Redesigning a minibinder against a nicotinamidase

The starting design is a 63-residue minibinder that lays two helices across a nicotinamidase from Actinomycetota. All structures and binding effects here are predictions from a model, not experimental results.

Target: MAQALLIIDFQNDFTAGGALAVPEGDEIAGPVSRLSHHFDFIAATRDWHPPDHASFDTQGGPWPVHCVQGTHGADFHPAMKDVEVDAVVDVGKGRDDEGYSGFEKSDLAQILHDNGVDEVYVCGLATDYCVRASAIDACREGFDVIVVEDAVRAVEVTPGDSERAFADMREAGVQIATSEEVLAGAGAT

Starting design: HRLTPKERAYAERFLAVYEAALRYFQRKLAASGGDDEQSDRYRENIRWKREDVRAARELLAEN

Predicted starting complex, target first:
């Protein structure tokens, strides 16, 4: 039985100064770094969009241009340089590929299965977007899933958005733990 | 609860994004086959965006 850390979209466009900055998104750096030292297998997802992605407002979609392939905005946050990532999974690569979930039209499930992973610990950005979607998909793929609540941050437009996202995840079978609980071995064993 | 000007601007910006996102996902679902995994993802996103729109509208109307 093997455990993996799955780091969702910890990228420059989703943190301070980025095109779609998540409030306090840089603050997951500490917990992510500490978690990364305790997992033998680490996967990281990236939004990795072509410049004409259908979701962009320049193309009639809802979002500002963000995470464009090969740009600084699409690069991992600087804190990731000290993380020994074993697999990078780029999502939303085609014009019409949404990429809200790390599992959508990607090899992520196969990569995790090929590495004997049964249990997935999820961190990253944003709680109420890609984290929620990916954690729920991981449950549907048959993994035991733990979201590390101090290693995620929400867009939190409306008070309660984060709490609702956690409720959605719990309803799907996702477990919630703090990084302290995970590192102490108390949570999901 | 009374919003600061910054908090109000943030909510107004994202309400517009949420309304656009809801329309976007509705279009994508309508164009899909309706019975596959991707269509289920679109339905789930529509459900989430409807709640996001409702919550943001309520917040702004009360302030």
């Amino acid at each position: 039985m093997a455990q993996a850390l799955l780091i969702i979209d910890f990228q420059n466009d989703f943190t301070a100064g980025g095109a779609l900055a998540v409030p306090e998104g840089d603050e997951i750096a500490g917990p992510v770094s500490r978690l990364s030292h305790h997992f033998d297998f680490i996967a990281a997802t990236r939004d990795w969009h072509p410049p004409d992605h259908a979701s962009f407002d320049t193309q009639g979609g809802p979002w500002p241009v963000h995470c464009v392939q090969g740009t600084h905005g699409a690069d991992f946050h600087p804190a990731m340089k000290d993380v020994e990532v074993d697999a990078v999974v780029d999502v939303g690569k085609g014009r019409d590929d949404e990429g809200y979930s790390g599992f959508e039209k990607s090899d992520l499930a196969q990569i995790l299965h090929d590495n004997g992973v049964d249990e997935v610990y999820v961190c990253g950005l944003a709680t109420d977007y890609c984290v929620r979607a990916s954690a729920i998909d991981a449950c549907r793929e048959g993994f035991d899933v733990i979201v590390v609540e101090d290693a995620v941050r929400a867009v939190e437009v409306t008070p309660g958005d984060s709490e609702r996202a956690f409720a959605d995840m719990r309803e799907a079978g996702v477990q919630i733990a703090t990084s302290e609980e995970v590192l102490a071995g108390a949570g999901a064993t | 609860h009374r919003l600061t000007p910054k908090e109000r601007a943030y909510a107004e910006r994202f309400l517009a994004v949420y309304e656009a996102a809801l329309r976007y996902f509705q279009r994508k679902l309508a164009a899909s086959g309706g019975d596959d995994e991707q269509s289920d993802r679109y339905r789930e996103n529509i459900r989430w965006k409807r709640e996001d729109v409702r919550a943001a509208r309520e917040l702004l109307a009360e302030n």

The binder's first helix follows target loops, from V155 and V157 past P62 and W63 to the acidic D96 and E98. Its second helix crosses the target helix bearing R132, I136, D137 and R140, and finishes beside target T158 and P159. Each candidate is compared with the working design, the best so far, and its replacements carry forward only if it does better.

The first candidate is F14P/R27A, both in the first helix. F14 rests against target V155 and V157, while R27 grazes target G60. Predicted binding is greatly reduced, and no reliable pose emerges. Proline probably disrupts the helix while also removing an aromatic contact.

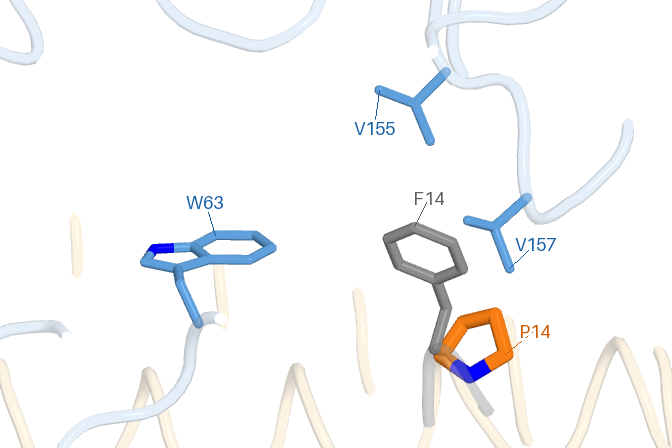
F14P, overlaid on the earlier pose near target W63, V155 and V157, with the old side chain gray, the new one orange and target residues blue. Only one of the repeated predictions is pictured each time, with dashes for its possible hydrogen bonds; the text follows the consensus of the predictions, so the two can differ.

Q38R/K49M alters the second helix, where Q38 hydrogen-bonds to target E104 and K49 lies against target Y129. The modelled interaction gets weaker. M49 touches target W63 and Y129, but R38 sits near target K105, and repulsion between these positive charges may outweigh the added packing.

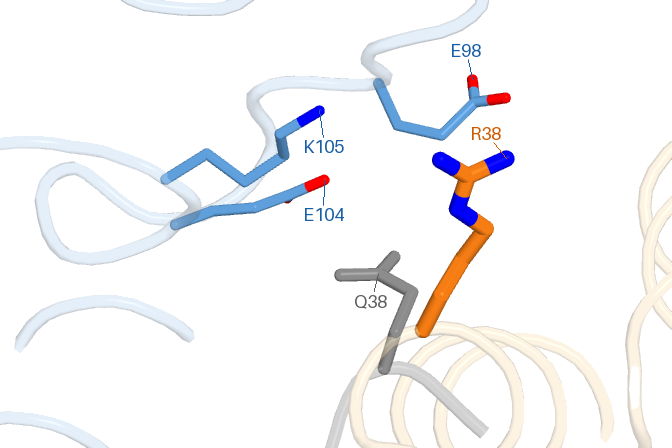
Q38R beside target E98, E104 and K105.

K28R/E44P changes two salt-bridging residues: K28 pairs with target D96 and E98, and E44 with target R140. The pair is predicted to destabilize the complex severely. R28 keeps both bridges and adds a hydrogen bond to the target D96 backbone, whereas P44 has no lasting contact. A proline in the middle of the second helix is the likelier culprit.

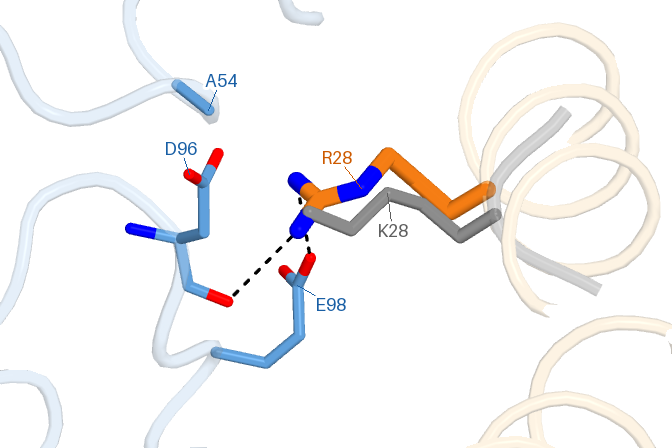
K28R with target A54, D96 and E98.

In F14Y/N45Q, the ring against target V155 and V157 gains a hydroxyl, and an amide that just brushes target Y100 grows longer. This candidate is predicted to bind better and becomes the working design. Y14 keeps both valines and adds target W63, and Q45 settles against Y100, although binder K49 eases away from target Y129. Extra reach plausibly helps, at either position or both.

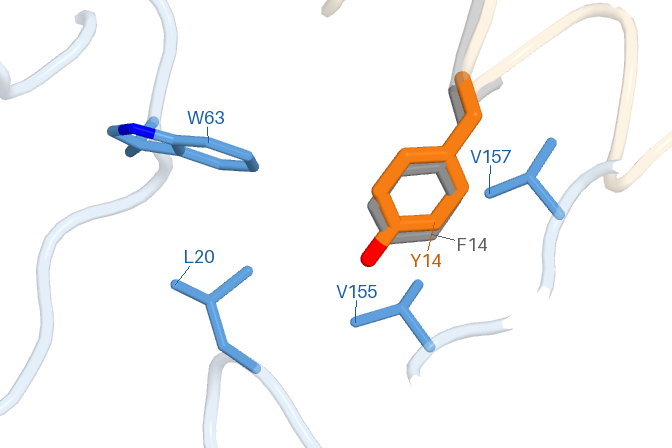
F14Y among target L20, W63, V155 and V157.

Next comes Y10M/K49A. Y10, early in the first helix, lies against target V157 and hydrogen-bonds to the target V155 backbone, while K49 now only skims target Y129. The predicted effect is strongly negative. M10 makes glancing contact with target P23, V155 and V157, and A49 has no steady partner. Flexible methionine may cover this patch less well than a flat ring.

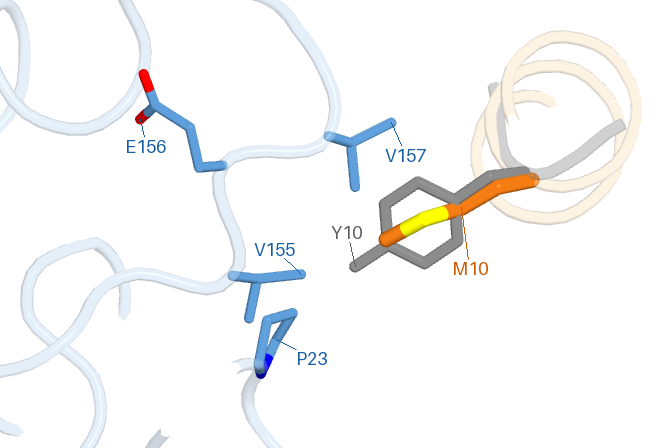
Y10M near target P23, V155, E156 and V157.

K6A/L59Y replaces a lysine with no lasting target contact and a leucine resting on target T158 and P159. Predicted binding is essentially unchanged, so neither replacement is kept. A6 stays out of the interface, Y59 meets the same two residues, and binder A55 loses T158. The larger ring seems to offer nothing extra.

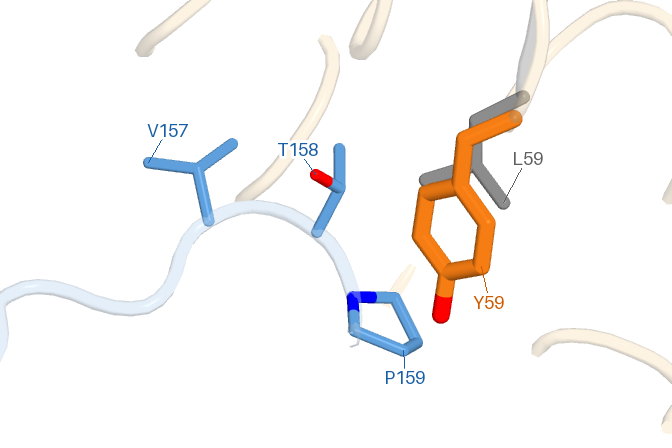
L59Y beside target V157, T158 and P159.

A21L/R41H involves both helices. A21 sits against target P62, while R41 leans on target E104 and forms a salt bridge with target D137. The modelled interaction gets much weaker. With no trustworthy pose to inspect, crowding at position 21 and loss of arginine's charge and reach are only possible explanations.

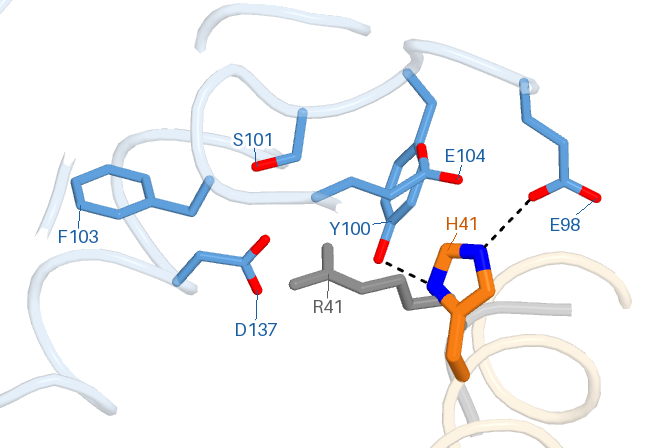
R41H with target E98, Y100, S101, F103, E104 and D137.

Q45I/A56Q exchanges the glutamine on target Y100 and an alanine at the fringe of target T158. The candidate is predicted to bind far worse. I45 still meets Y100 and Q56 hydrogen-bonds to T158, but binder Y10 loses target V155 and V157, and binder Y14 loses V155. The replacements may shift the binder enough to loosen the other helix.

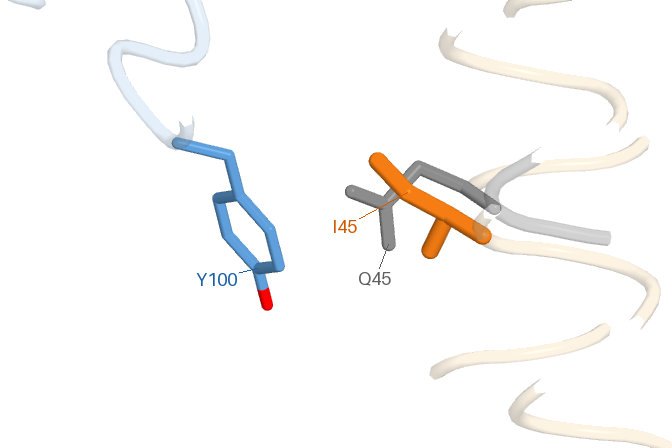
Q45I next to target Y100.

A21Y/F25W enlarges two first-helix residues, which touch target P62 and Y100 respectively. Predicted binding is sharply reduced, and the binder cannot be placed with confidence. Tyrosine may simply be too large for the space that alanine fills against P62.

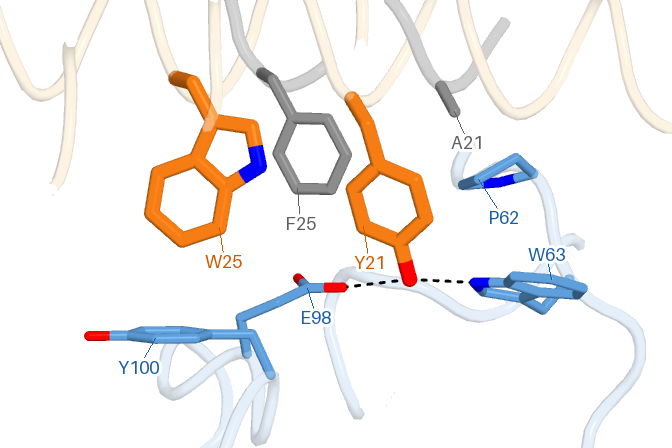
A21Y and F25W with target P62, W63, E98 and Y100.

Y10F/V17I removes the hydroxyl from Y10, which bonds to the target V155 backbone, and extends a valine that now touches only target W63. The pair is predicted to stabilize the complex and is carried forward. F10 nestles against target P23, V155 and V157, while I17 spans target P62 and W63. Broader nonpolar contact appears to more than repay the lost hydrogen bond, though the two contributions cannot be separated.

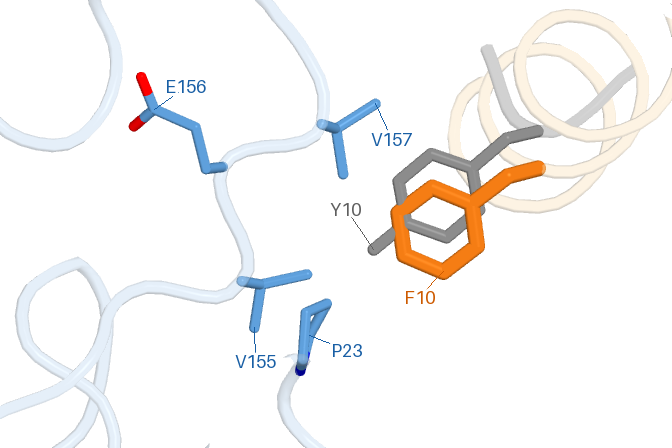
Y10F near target P23, V155, E156 and V157.

Y42W/E44V acts on the second helix, where Y42 lies against and hydrogen-bonds to target E98, and E44 pairs with target R140. The predicted effect is about neutral, and the working design stays. W42 retains a hydrogen bond to E98, and V44 has no steady contact. This suggests that the R140 bridge is dispensable, and that the earlier proline did more than remove a charge.

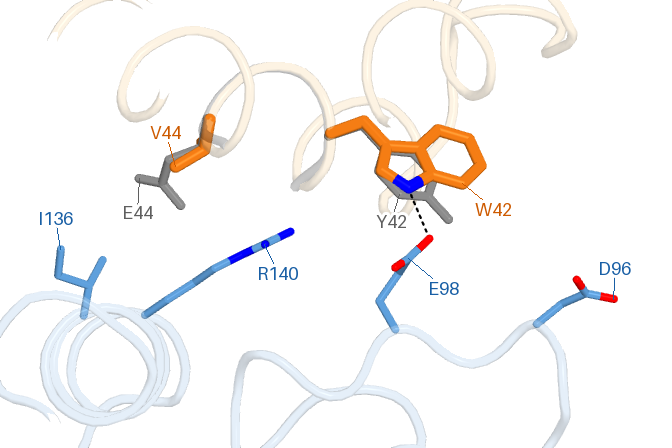
Y42W and E44V with target D96, E98, I136 and R140.

A21L/E51A replaces the alanine on target P62 and a glutamate salt-bridged to target R164. This candidate is predicted to bind worse. L21 reaches target P62 and W63, but binder Y24 loses target A54, S55 and P62, and A51 gives up the bridge. Leucine seems to gain its contacts by displacing a neighbor, consistent with tight space at position 21.

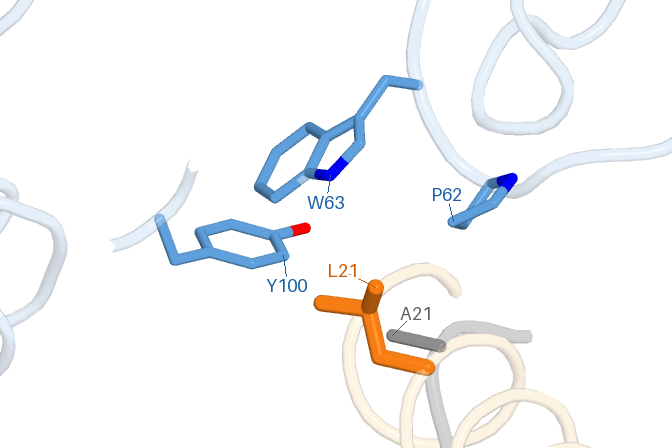
A21L beside target P62, W63 and Y100.

Y24W/F25W expands adjacent rings. Y24 covers target A54, S55, P62 and E98, hydrogen-bonding to the last, and F25 meets target Y100. The modelled interaction stays about as strong, and the pair is set aside. W24 keeps the packing without the hydrogen bond, and W25 adds E98, while binder I17 loses P62 and binder K28 its bridge to target D96. Gains and losses may cancel.

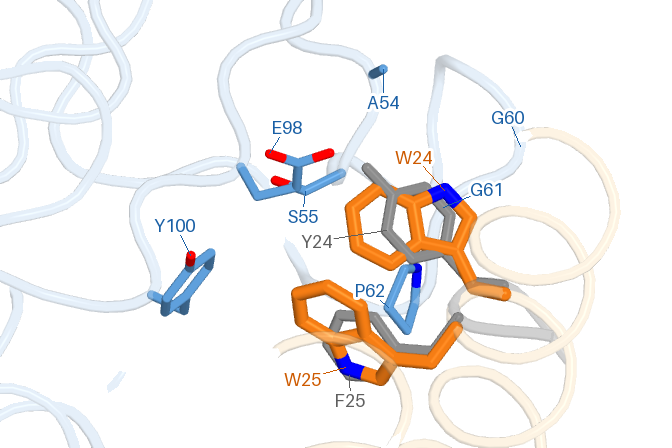
Y24W and F25W with target A54, S55, G60, G61, P62, E98 and Y100.

I17V/K28R shortens the isoleucine on target P62 and W63 and swaps the lysine bridging target D96 and E98. The predicted effect is negative. R28 again keeps both bridges and bonds to the D96 backbone, but V17 loses P62 and binder F10 loses target V155. Thinner nonpolar packing is a plausible cause, though arginine may contribute.

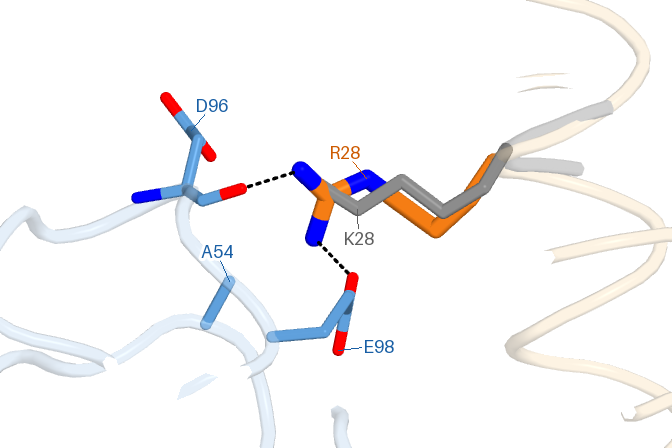
K28R near target A54, D96 and E98.

Y18E/A56D introduces two acids. Y18 hydrogen-bonds to target Y129 and touches target V157, while A56 scarcely reaches target T158. Predicted binding is reduced. D56 gains a hydrogen bond to T158, but both acids lie near target D161, and the tyrosine's contacts are gone. Repulsion and lost packing probably both count.

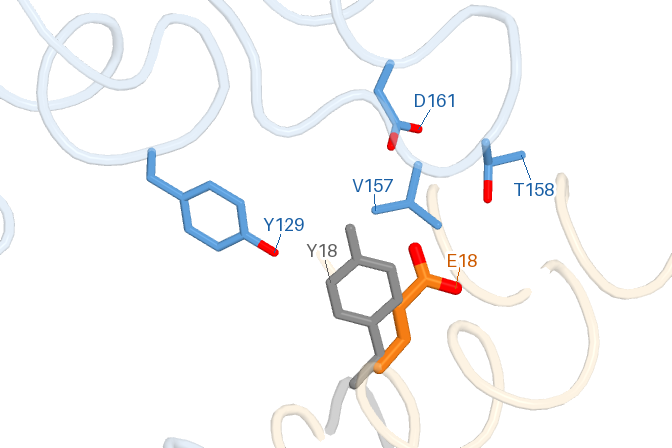
Y18E among target Y129, V157, T158 and D161.

Q38M/E51L puts nonpolar side chains in place of the glutamine bonded to target E104 and the glutamate paired with target R164. Predicted binding is about the same, so neither is adopted. M38 lies along target E104 and K105, and L51 has no lasting contact. Packing may substitute for the hydrogen bond, and the R164 bridge appears to matter little.

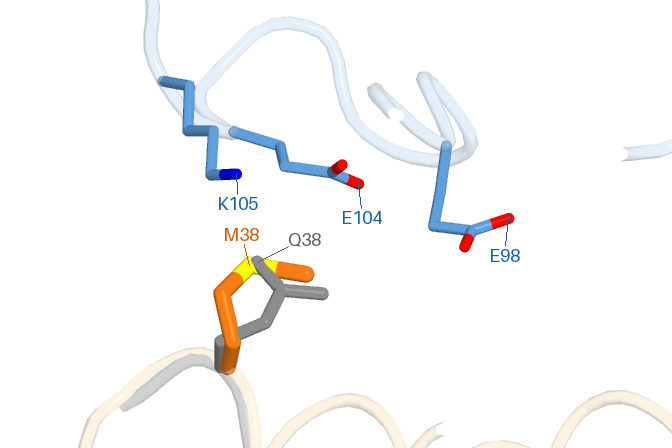
Q38M beside target E98, E104 and K105.

D40R/A55N reverses the charge of a second-helix residue with no steady target contact and enlarges an alanine on target T158. The modelled interaction gets stronger, and this becomes the working design. R40 forms a salt bridge with target D137 and lies against target R140 despite their like charges, while N55 keeps T158. The new bridge is a plausible reason, but neither replacement is tested alone.

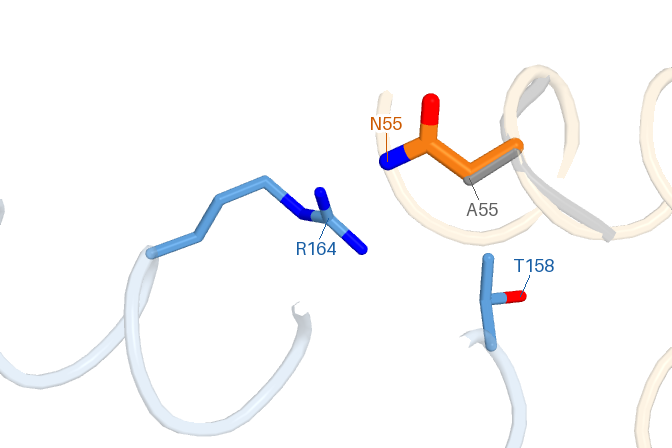
A55N with target T158 and R164.

This last working design is the best overall. It carries Y10F/F14Y/V17I/D40R/N45Q/A55N and is predicted to bind far better than the start.

Final design: HRLTPKERAFAERYLAIYEAALRYFQRKLAASGGDDEQSRRYREQIRWKREDVRNARELLAEN

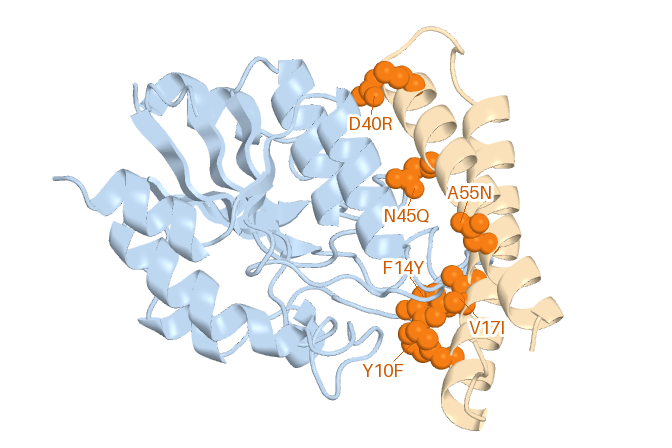
The final complex, with the target pale blue, the binder pale orange and side chains that differ from the start as orange spheres.

On the binder's first helix, the predictions favor aromatic and nonpolar side chains: F10, Y14 and Y18 around the target's V155 to V157 loop, I17 on target P62 and W63, and rings at 24 and 25 near target E98 and Y100. They also favor a small alanine at 21 and keeping K28 beside target D96 and E98.

On the second helix, they favor R40 and R41 facing target D137, Q45 on target Y100 and N55 on target T158. Binder W48 stays against target R132, A133 and I136, though its importance is untested. Because replacements come in pairs, these preferences are inferences. The predictions argue against proline within either helix, bulk at 21, losing the ring at 10, positive charge near target K105 and acids near target D161.